The target is Thioredoxin-like protein 4B: MSYFLSKLSCKKDIDDAIKTVAEKVLVLRFGRDEDSVCLQLDEILSKTAHDLSNMASVYLVDVETAPVYTRYFDISFIPSTVFFFNGQHMKVDYGSPDHTKFVGSFKTKQDFMDLIEVIYRGAMRGKLIVRSPIDPRNIPKYDLLSPDHTKFVGSFKTKQDFMDLIEVIYRGAMRGKLIVRSPIDPRNIPKYDLLYHGI

The starting binder is a nanobody, numbered sequentially along its chain: EVQLVESGGGLVQPGGSLRLSCTASGMIRIILFMGWYRQAPGNQRELAATINGRGRPKYADSVKGRFTISRDKNTVYLQMNSLKPEDTAVYYCHLDAIPDSSDDGNYWGQGTQVTVSS

The two are predicted to dock like this:
Amino acid sequence: MSYFLSKLSCKKDIDDAIKTVAEKVLVLRFGRDEDSVCLQLDEILSKTAHDLSNMASVYLVDVETAPVYTRYFDISFIPSTVFFFNGQHMKVDYGSPDHTKFVGSFKTKQDFMDLIEVIYRGAMRGKLIVRSPIDPRNIPKYDLLSPDHTKFVGSFKTKQDFMDLIEVIYRGAMRGKLIVRSPIDPRNIPKYDLLYHGI
Amino acid sequence: EVQLVESGGGLVQPGGSLRLSCTASGMIRIILFMGWYRQAPGNQRELAATINGRGRPKYADSVKGRFTISRDKNTVYLQMNSLKPEDTAVYYCHLDAIPDSSDDGNYWGQGTQVTVSS
Repeated sequence: MSYFLSKLSCKKDIDDAIKTVAEKVLVLRFGRDEDSVCLQLDEILSKTAHDLSNMASVYLVDVETAPVYTRYFDISFIPSTVFFFNGQHMKVDYGSPDHTKFVGSFKTKQDFMDLIEVIYRGAMRGKLIVRSPIDPRNIPKYDLLSPDHTKFVGSFKTKQDFMDLIEVIYRGAMRGKLIVRSPIDPRNIPKYDLLYHGI
Repeated sequence: EVQLVESGGGLVQPGGSLRLSCTASGMIRIILFMGWYRQAPGNQRELAATINGRGRPKYADSVKGRFTISRDKNTVYLQMNSLKPEDTAVYYCHLDAIPDSSDDGNYWGQGTQVTVSS
């Protein structure tokens, strides 16, 4: 079953969503509706929205319509997805150096649903950061140098593009060498994975 | 109501230093950006430096290497070293935020004068 996904059109709409969505994970997808990776992600979001409606509210944001947030989250690659719970920014560690956003899409609907459940349960226990349950090998790789990669907000610095590229390379390197997937009980999330890498 | 209180301006000789501070008070949910804009007489207000809520600074080319912006919670500081006469301006504190109120979240201080002259 698919839902039509609501869009937020300005800073005010995003501010209001952050202030008013309560007791659910607020999911903000930054991107463009016509981008090929965004289309694939938006299909997953649309097909899972009903099943997740008790745990999450999902909104689309065009990167050009709220530049304050695009700059605040340092969004240089689309899609990028950020999460809030009860007005608090939720961080996600999926093997990347930047935990403020999830860059890219998902291989399956179940991967996205598993991530939302972990965020939801962590947030209900007062956590501000969670570890992604997704096997890093199942996070789709996208060619950042492809001609089809959509240029986003023209003022973004080369340094942020470089950092996002390093993140993709880091995830790829980790896929062959990581770590059994942990159980998804939030009470058993390893503290050392949540506490710091000196960033 | 959100208020910005600036301090630290004044008169200084070329090559000297000043430190500006600005404290945001009121009901602020999230600070997105804090920073400093400056306006010389007859000119438009222009960016000098900003810092986002994650501590990432940005500088105008004209001040890069001489000015350092930092933030501690709701207070932003601008350390201005190697000051030149062309740095003479009114410096305005700027806040871009998610406020708890229905405001748009864009706030300006009243400005503090910085004068660099011999």

All structures and binding effects described here are inferred by computation, and none has been observed experimentally.

What happens when the binder changes from D to E at position 100, in CDR3? The modelled interaction gets stronger, and this variant becomes the incumbent, the best design so far. Both acids only graze the target's K19, so the extra length of glutamate adds no direct contact that explains the gain. Elsewhere, the binder's D96 comes to rest against the target's V68.

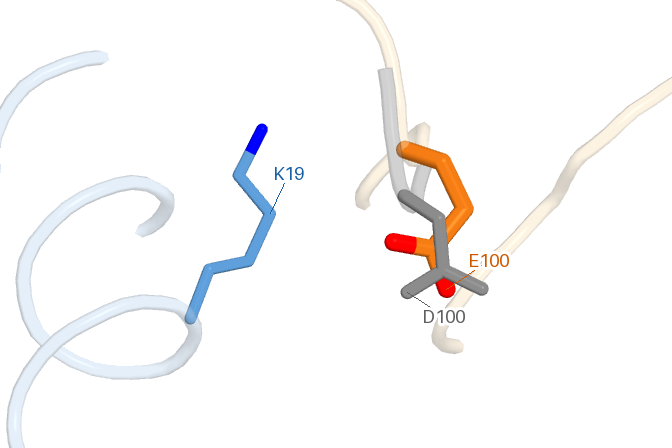
D to E at position 100 is shown near the target's K19, with the old side chain gray, the new one orange and target residues blue. Only one of the repeated predictions is pictured each time, with dashes for its possible hydrogen bonds; the description keeps to bonds found in a majority of the models.

How does the incumbent respond to F to M at position 33, in CDR1, together with K to Y at position 58, in CDR2? It is predicted to bind better, and both swaps are kept. F33 lay against the target's V68, R71 and Y72, whereas M33 rests on R71 alone. Neither residue at position 58 holds a lasting contact. The binder's R54 now meets the target's Y72, and its D96 forms a salt bridge with the target's K11. A slimmer, flexible methionine may let its neighbours settle, but neither swap can be credited separately.

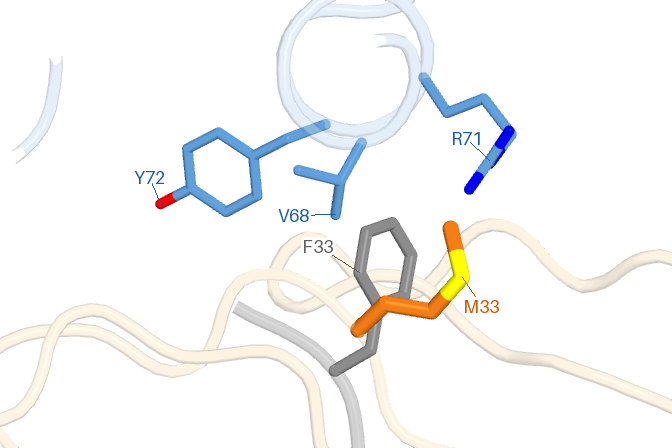
F to M at position 33 is shown with the target's V68, R71 and Y72.

What follows from S to R at position 102 and G to A at position 105, both in CDR3? The pair is predicted to be very harmful and is dropped. S102 only brushed the target's K12, and arginine brings a like charge close to that lysine. A105 skims the target's K11, as glycine did, and also D15. The binder shifts, losing the backbone hydrogen bonds from its P99 and D104 to the target's K19 and K11. Charge repulsion, a stiffer loop or both could be responsible, and new contacts with the target's Y170 and R171 do not compensate.

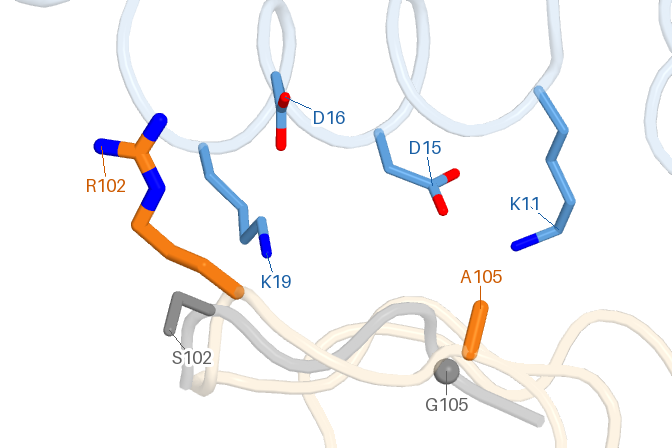
S to R at position 102 and G to A at position 105 are shown with the target's K11, D15, D16 and K19, the old binder overlaid on the new pose.

What is the effect of I to Y at position 98, in CDR3? The modelled interaction gets much weaker, so isoleucine stays. I98 nestles among the target's helical residues D15, I18, K19 and Y69, while the tyrosine variant cannot be placed on the target with confidence. The site probably suits a compact hydrophobic group and has no room for a long, rigid ring.

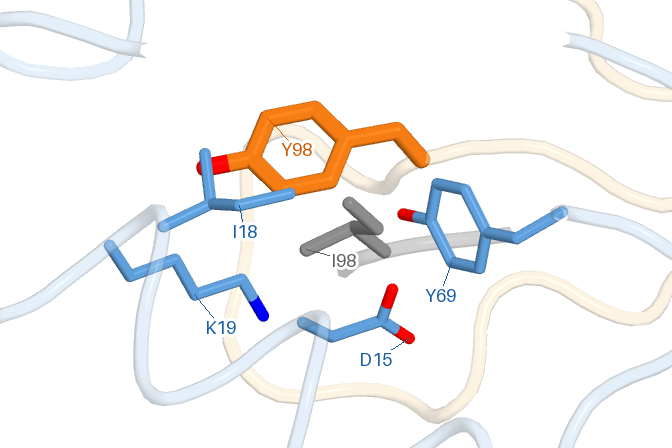
I to Y at position 98 is shown with the target's D15, I18, K19 and Y69.

How does R to D at position 29, in CDR1, fare? This variant is predicted to bind far worse and is set aside. R29 lies against the target's K19, which D29 hardly reaches. An acid might seem the natural partner for lysine, but the long arm of arginine probably supplies packing that a short aspartate cannot.

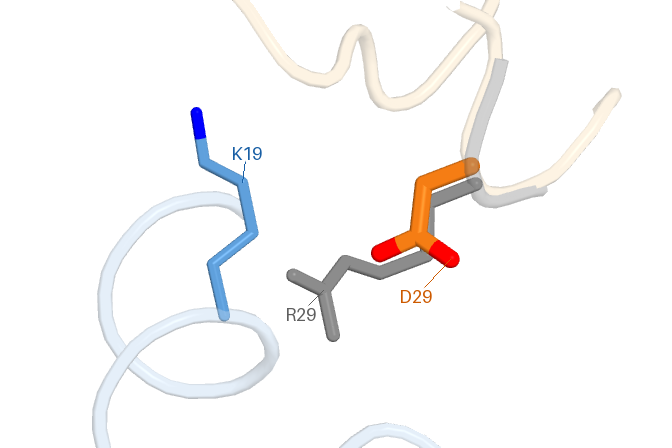
R to D at position 29 is shown with the target's K19, the old binder overlaid on the new pose.

What does G to L at position 53, in CDR2, do? The swap is predicted to be harmful, and the incumbent stands. Leucine packs against the target's Y72, which glycine only grazed. However, the binder's neighbouring R54 leaves that ring and forms a salt bridge with the target's D98. The new contact seems to come at the expense of an existing one, and the loop may also need glycine's flexibility.

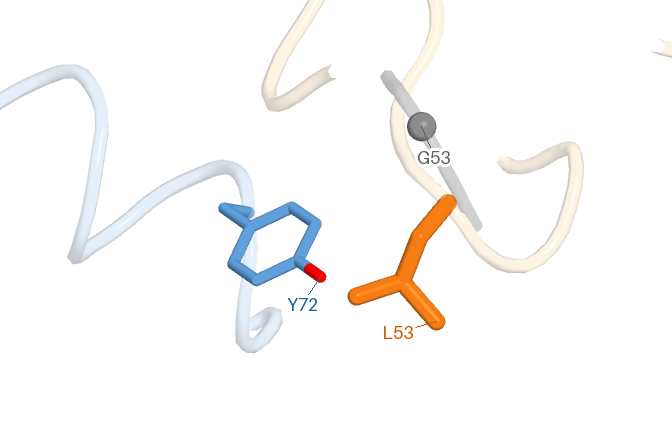
G to L at position 53 is shown with the target's Y72.

What comes of combining N to T at position 52 and R to S at position 56, in CDR2, with S to T at position 101, in CDR3? The modelled interaction gets stronger, and all three swaps pass into the new incumbent. N52 made a hydrogen bond to the backbone of the target's R71, whereas T52 packs against R71 and Y72. Position 56 trades a salt bridge with the target's D74 for a backbone hydrogen bond to R71. Position 101 keeps its backbone bond to the target's K19.

The binder also shifts, so that its T50 hydrogen-bonds to the target's R71, while its Y58 and framework R45 reach the target's E167 and L178. Small residues in CDR2 may allow a closer fit around R71, although the gain belongs to the set as a whole.

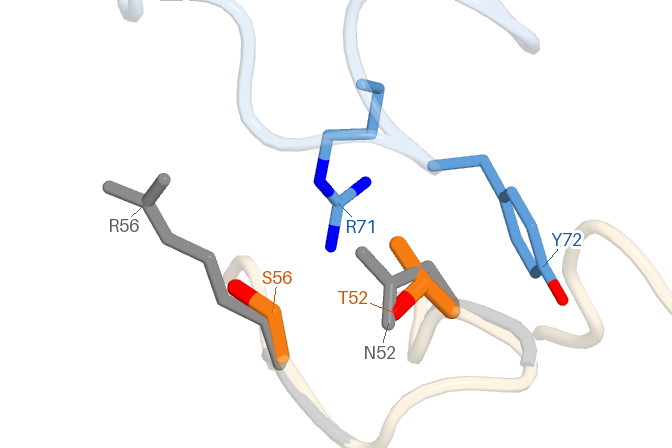
N to T at position 52 and R to S at position 56 are shown with the target's R71 and Y72, the old binder overlaid on the new pose.

What does E to D at position 100, restoring the starting residue, do in this setting? It is predicted to be harmless but no real help, so E100 remains. The faint touch on the target's K19 disappears, the pose shifts, and the binder's D96 packs against the target's Y170. Glutamate's earlier advantage apparently depends on the rest of the design.

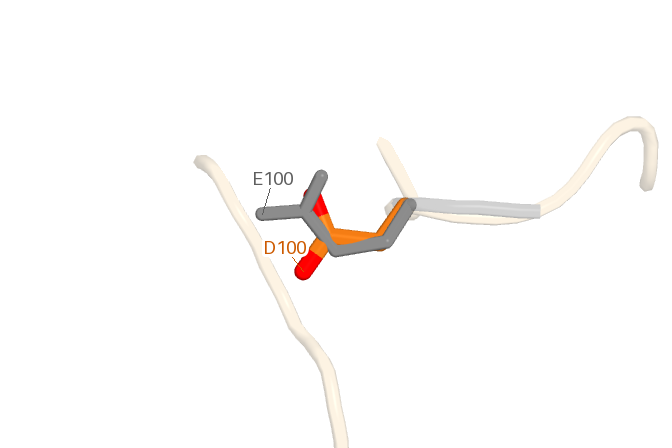
E to D at position 100 is shown, with no target residue near enough to be drawn.

How does the design take G to D at position 105, in CDR3? It is predicted to bind worse, and glycine is retained. Where glycine only skimmed the target's K11, aspartate forms a salt bridge with it, but also sits near the like charge of the target's D15. The pose moves, and backbone hydrogen bonds are lost from the binder's A97 and D104 to K11, and from its T101 to the target's K19. The variant containing A105 also lost bonds to these lysines, which suggests that glycine helps the loop keep its shape.

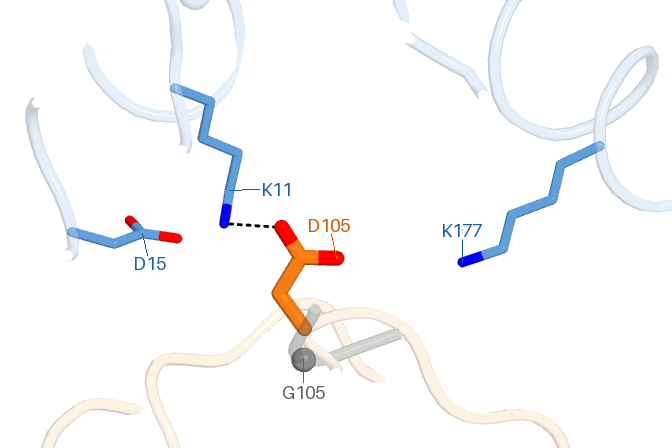
G to D at position 105 is shown with the target's K11, D15 and K177.

What results from G to S at position 53, in CDR2, with D to L at position 103, in CDR3? The modelled interaction gets weaker, and neither swap is kept. Serine grazes the target's Y72 just as glycine did, while L103 loses the light touch that aspartate had on the target's K12. The binder's D96 gains packing on the target's K11, but its D104 loses the backbone bond to that lysine. Removing an acid near these lysines may be costly, as may giving up glycine at position 53.

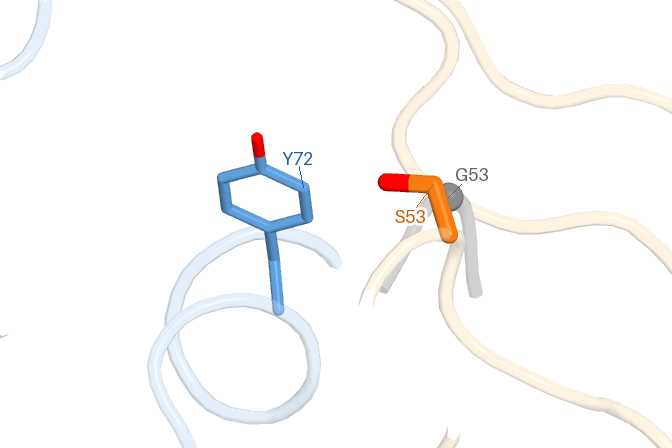
G to S at position 53 is shown with the target's Y72.

What about L to I at position 32, in CDR1? The swap is predicted to be harmful, so leucine stays. Both isomers sit against the target's V68, Y69 and Y72, and the contacts alone do not explain the loss. The pose does shift, perhaps because isoleucine branches closer to the backbone and fits this hydrophobic patch differently.

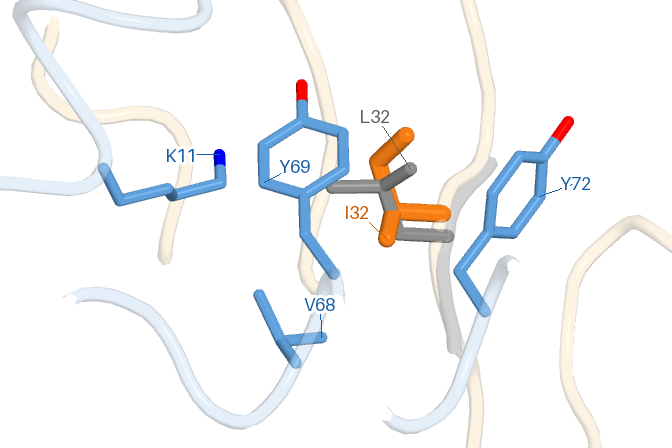
L to I at position 32 is shown with the target's K11, V68, Y69 and Y72.

How does D to S at position 96, in CDR3, turn out? The variant is predicted to bind about equally well, and the incumbent is unchanged. D96 has a salt bridge with the target's K11, packing on V68 and a hydrogen bond to Y170, whereas serine only brushes K11 and V68. The binder shifts, and its R45 and Y58 also leave the target's L178 and E167. These losses do not account for an even result. Possibly the bonds made by aspartate only just repay the cost of taking its charge out of water.

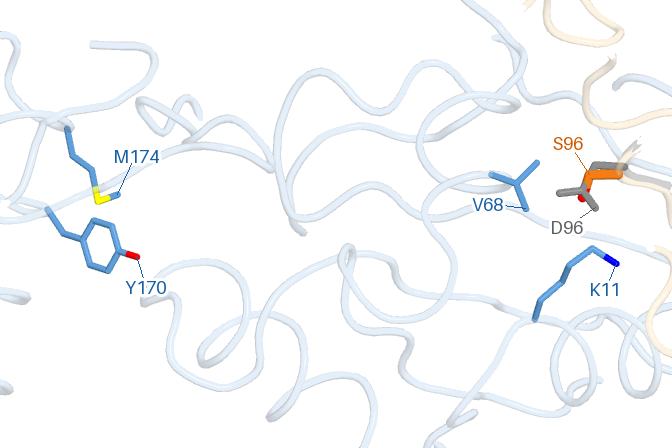
D to S at position 96 is shown with the target's K11, V68, Y170 and M174.

What happens with Y to Q at position 58, in CDR2, plus A to Y at position 97 and D to K at position 104, in CDR3? The combination is predicted to bind worse and is discarded. Position 58 leaves the target's E167 to pack against and hydrogen-bond with R71. Y97 preserves alanine's backbone bond to the target's K11. D104 had a backbone bond to K11 and a salt bridge with the target's K177, but lysine holds no steady contact. As the pose shifts, the binder's R29 also moves from the target's K19 to the backbone of G87. Reversing a charge beside target lysines is a plausible cause, though it is not tested alone.

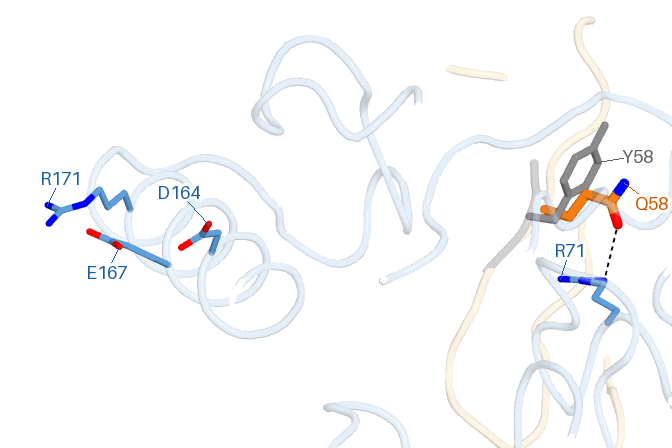
Y to Q at position 58 is shown with the target's R71, D164, E167 and R171.

What is the outcome of L to R at position 32, in CDR1, and R to E at position 54, in CDR2? The modelled interaction gets far weaker, and both swaps are dropped. L32 covered the target's V68, Y69 and Y72, and R54 leaned on the target's Y72 and T100. The variant has no reliable placement, so its contacts are unknown. A charge on the hydrophobic patch is probably costly, and the shorter, acidic E54 may add to the loss.

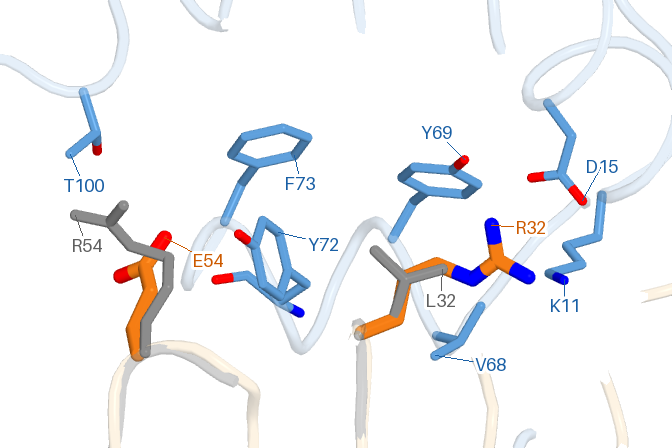
L to R at position 32 and R to E at position 54 are overlaid on the earlier pose, with target residues including V68, Y69, Y72 and T100.

How do T to F at position 50 and Y to H at position 58, in CDR2, work alongside D to S at position 104, in CDR3? Together they are predicted to be harmful, and none is kept. F50 replaces threonine's hydrogen bond to the target's R71 with packing, and H58 loses tyrosine's contact with the target's E167. S104 keeps the backbone bond to the target's K11 but cannot form the salt bridge with K177. In the shifted pose, the binder's M33 and S56 both let go of R71. The bulky ring may crowd that arginine's other partners, but any of the swaps could contribute.

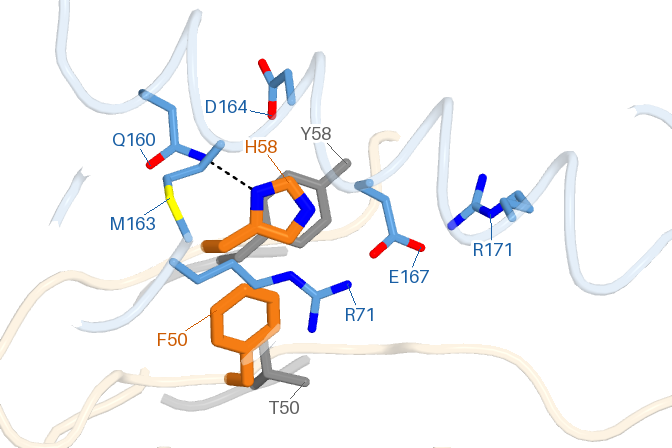
Y to H at position 58 and T to F at position 50 are shown with target residues including R71, D164, E167 and R171.

What follows from S to Y at position 102 and D to W at position 104, both in CDR3? The variant is predicted to bind much worse, and the incumbent stands. The binder adopts a different pose, in which position 102 brushes the target's K19 instead of K12. W104 lies against the target's K12 and D15, giving up aspartate's bonds to K11 and K177. Large aromatic rings seem a poor exchange for small polar groups on this charged surface.

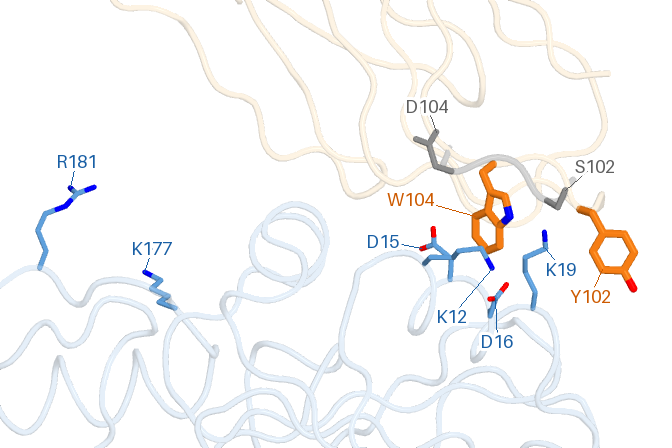
D to W at position 104 and S to Y at position 102 are shown with target residues including K12, D15, K19 and K177.

What does L to R at position 32, in CDR1, give when paired with Y to R at position 58, in CDR2? The modelled interaction gets much weaker, and the pair is not adopted. L32 rested on the target's V68, Y69 and Y72, and Y58 on the target's E167, but this variant settles into no trustworthy pose. Both variants containing R32 behave this way, which points to that swap without isolating it.

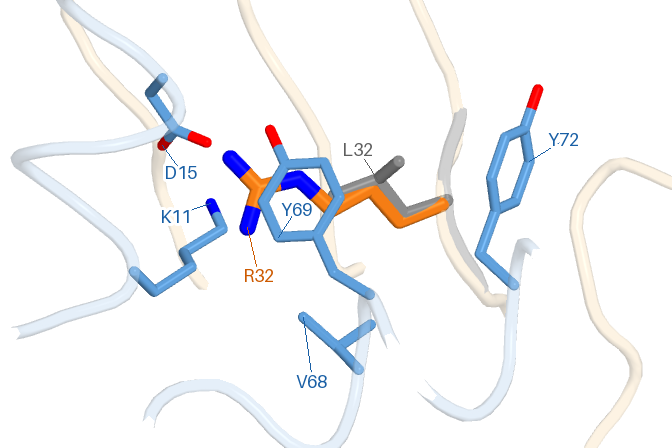
L to R at position 32 is overlaid on the earlier pose, with the target's K11, D15, V68, Y69 and Y72.

The best design overall is therefore the incumbent carrying M33, T52, S56, Y58, E100 and T101. It has a confidently modelled interface and is predicted to bind far better than the starting nanobody.

Its sequence is: EVQLVESGGGLVQPGGSLRLSCTASGMIRIILMMGWYRQAPGNQRELAATITGRGSPYYADSVKGRFTISRDKNTVYLQMNSLKPEDTAVYYCHLDAIPETSDDGNYWGQGTQVTVSS

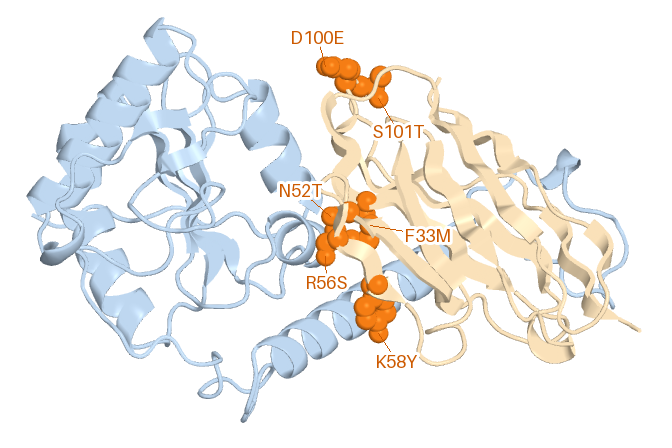
The whole final complex is shown with the target pale blue, the binder pale orange and the side chains that differ from the start as orange spheres.

For this target, the predictions favor aliphatic side chains of closely matched shape at two binder positions: L32 on the target's V68, Y69 and Y72, and I98 among the target's D15, I18, K19 and Y69. They also favor the long R29 against the target's K19. Around the target's R71 and Y72, the preferred set is a flexible M33, small polar T50, T52 and S56, and R54, with Y58 reaching the target's E167, although these are only varied in combination.

In CDR3, the predictions favor a loop whose backbone bonds to the target's K11 and K19, with an acid at position 104 facing the target's K177. Positions 96 and 100 are more forgiving. The binder's framework residues Y37, Q44, R45, L47 and W108 extend the interface over the target's R171, M174, R175 and L178, but their preferences are untested.

The predictions argue against replacing the binder's glycines at positions 53 and 105, against an aromatic ring at position 98 and against a short acid at position 29. Less directly, they disfavor a charge at position 32 and bulky or positive side chains at positions 102 and 104. A new salt bridge or packing contact is not expected to pay if it dislodges the contacts already in place.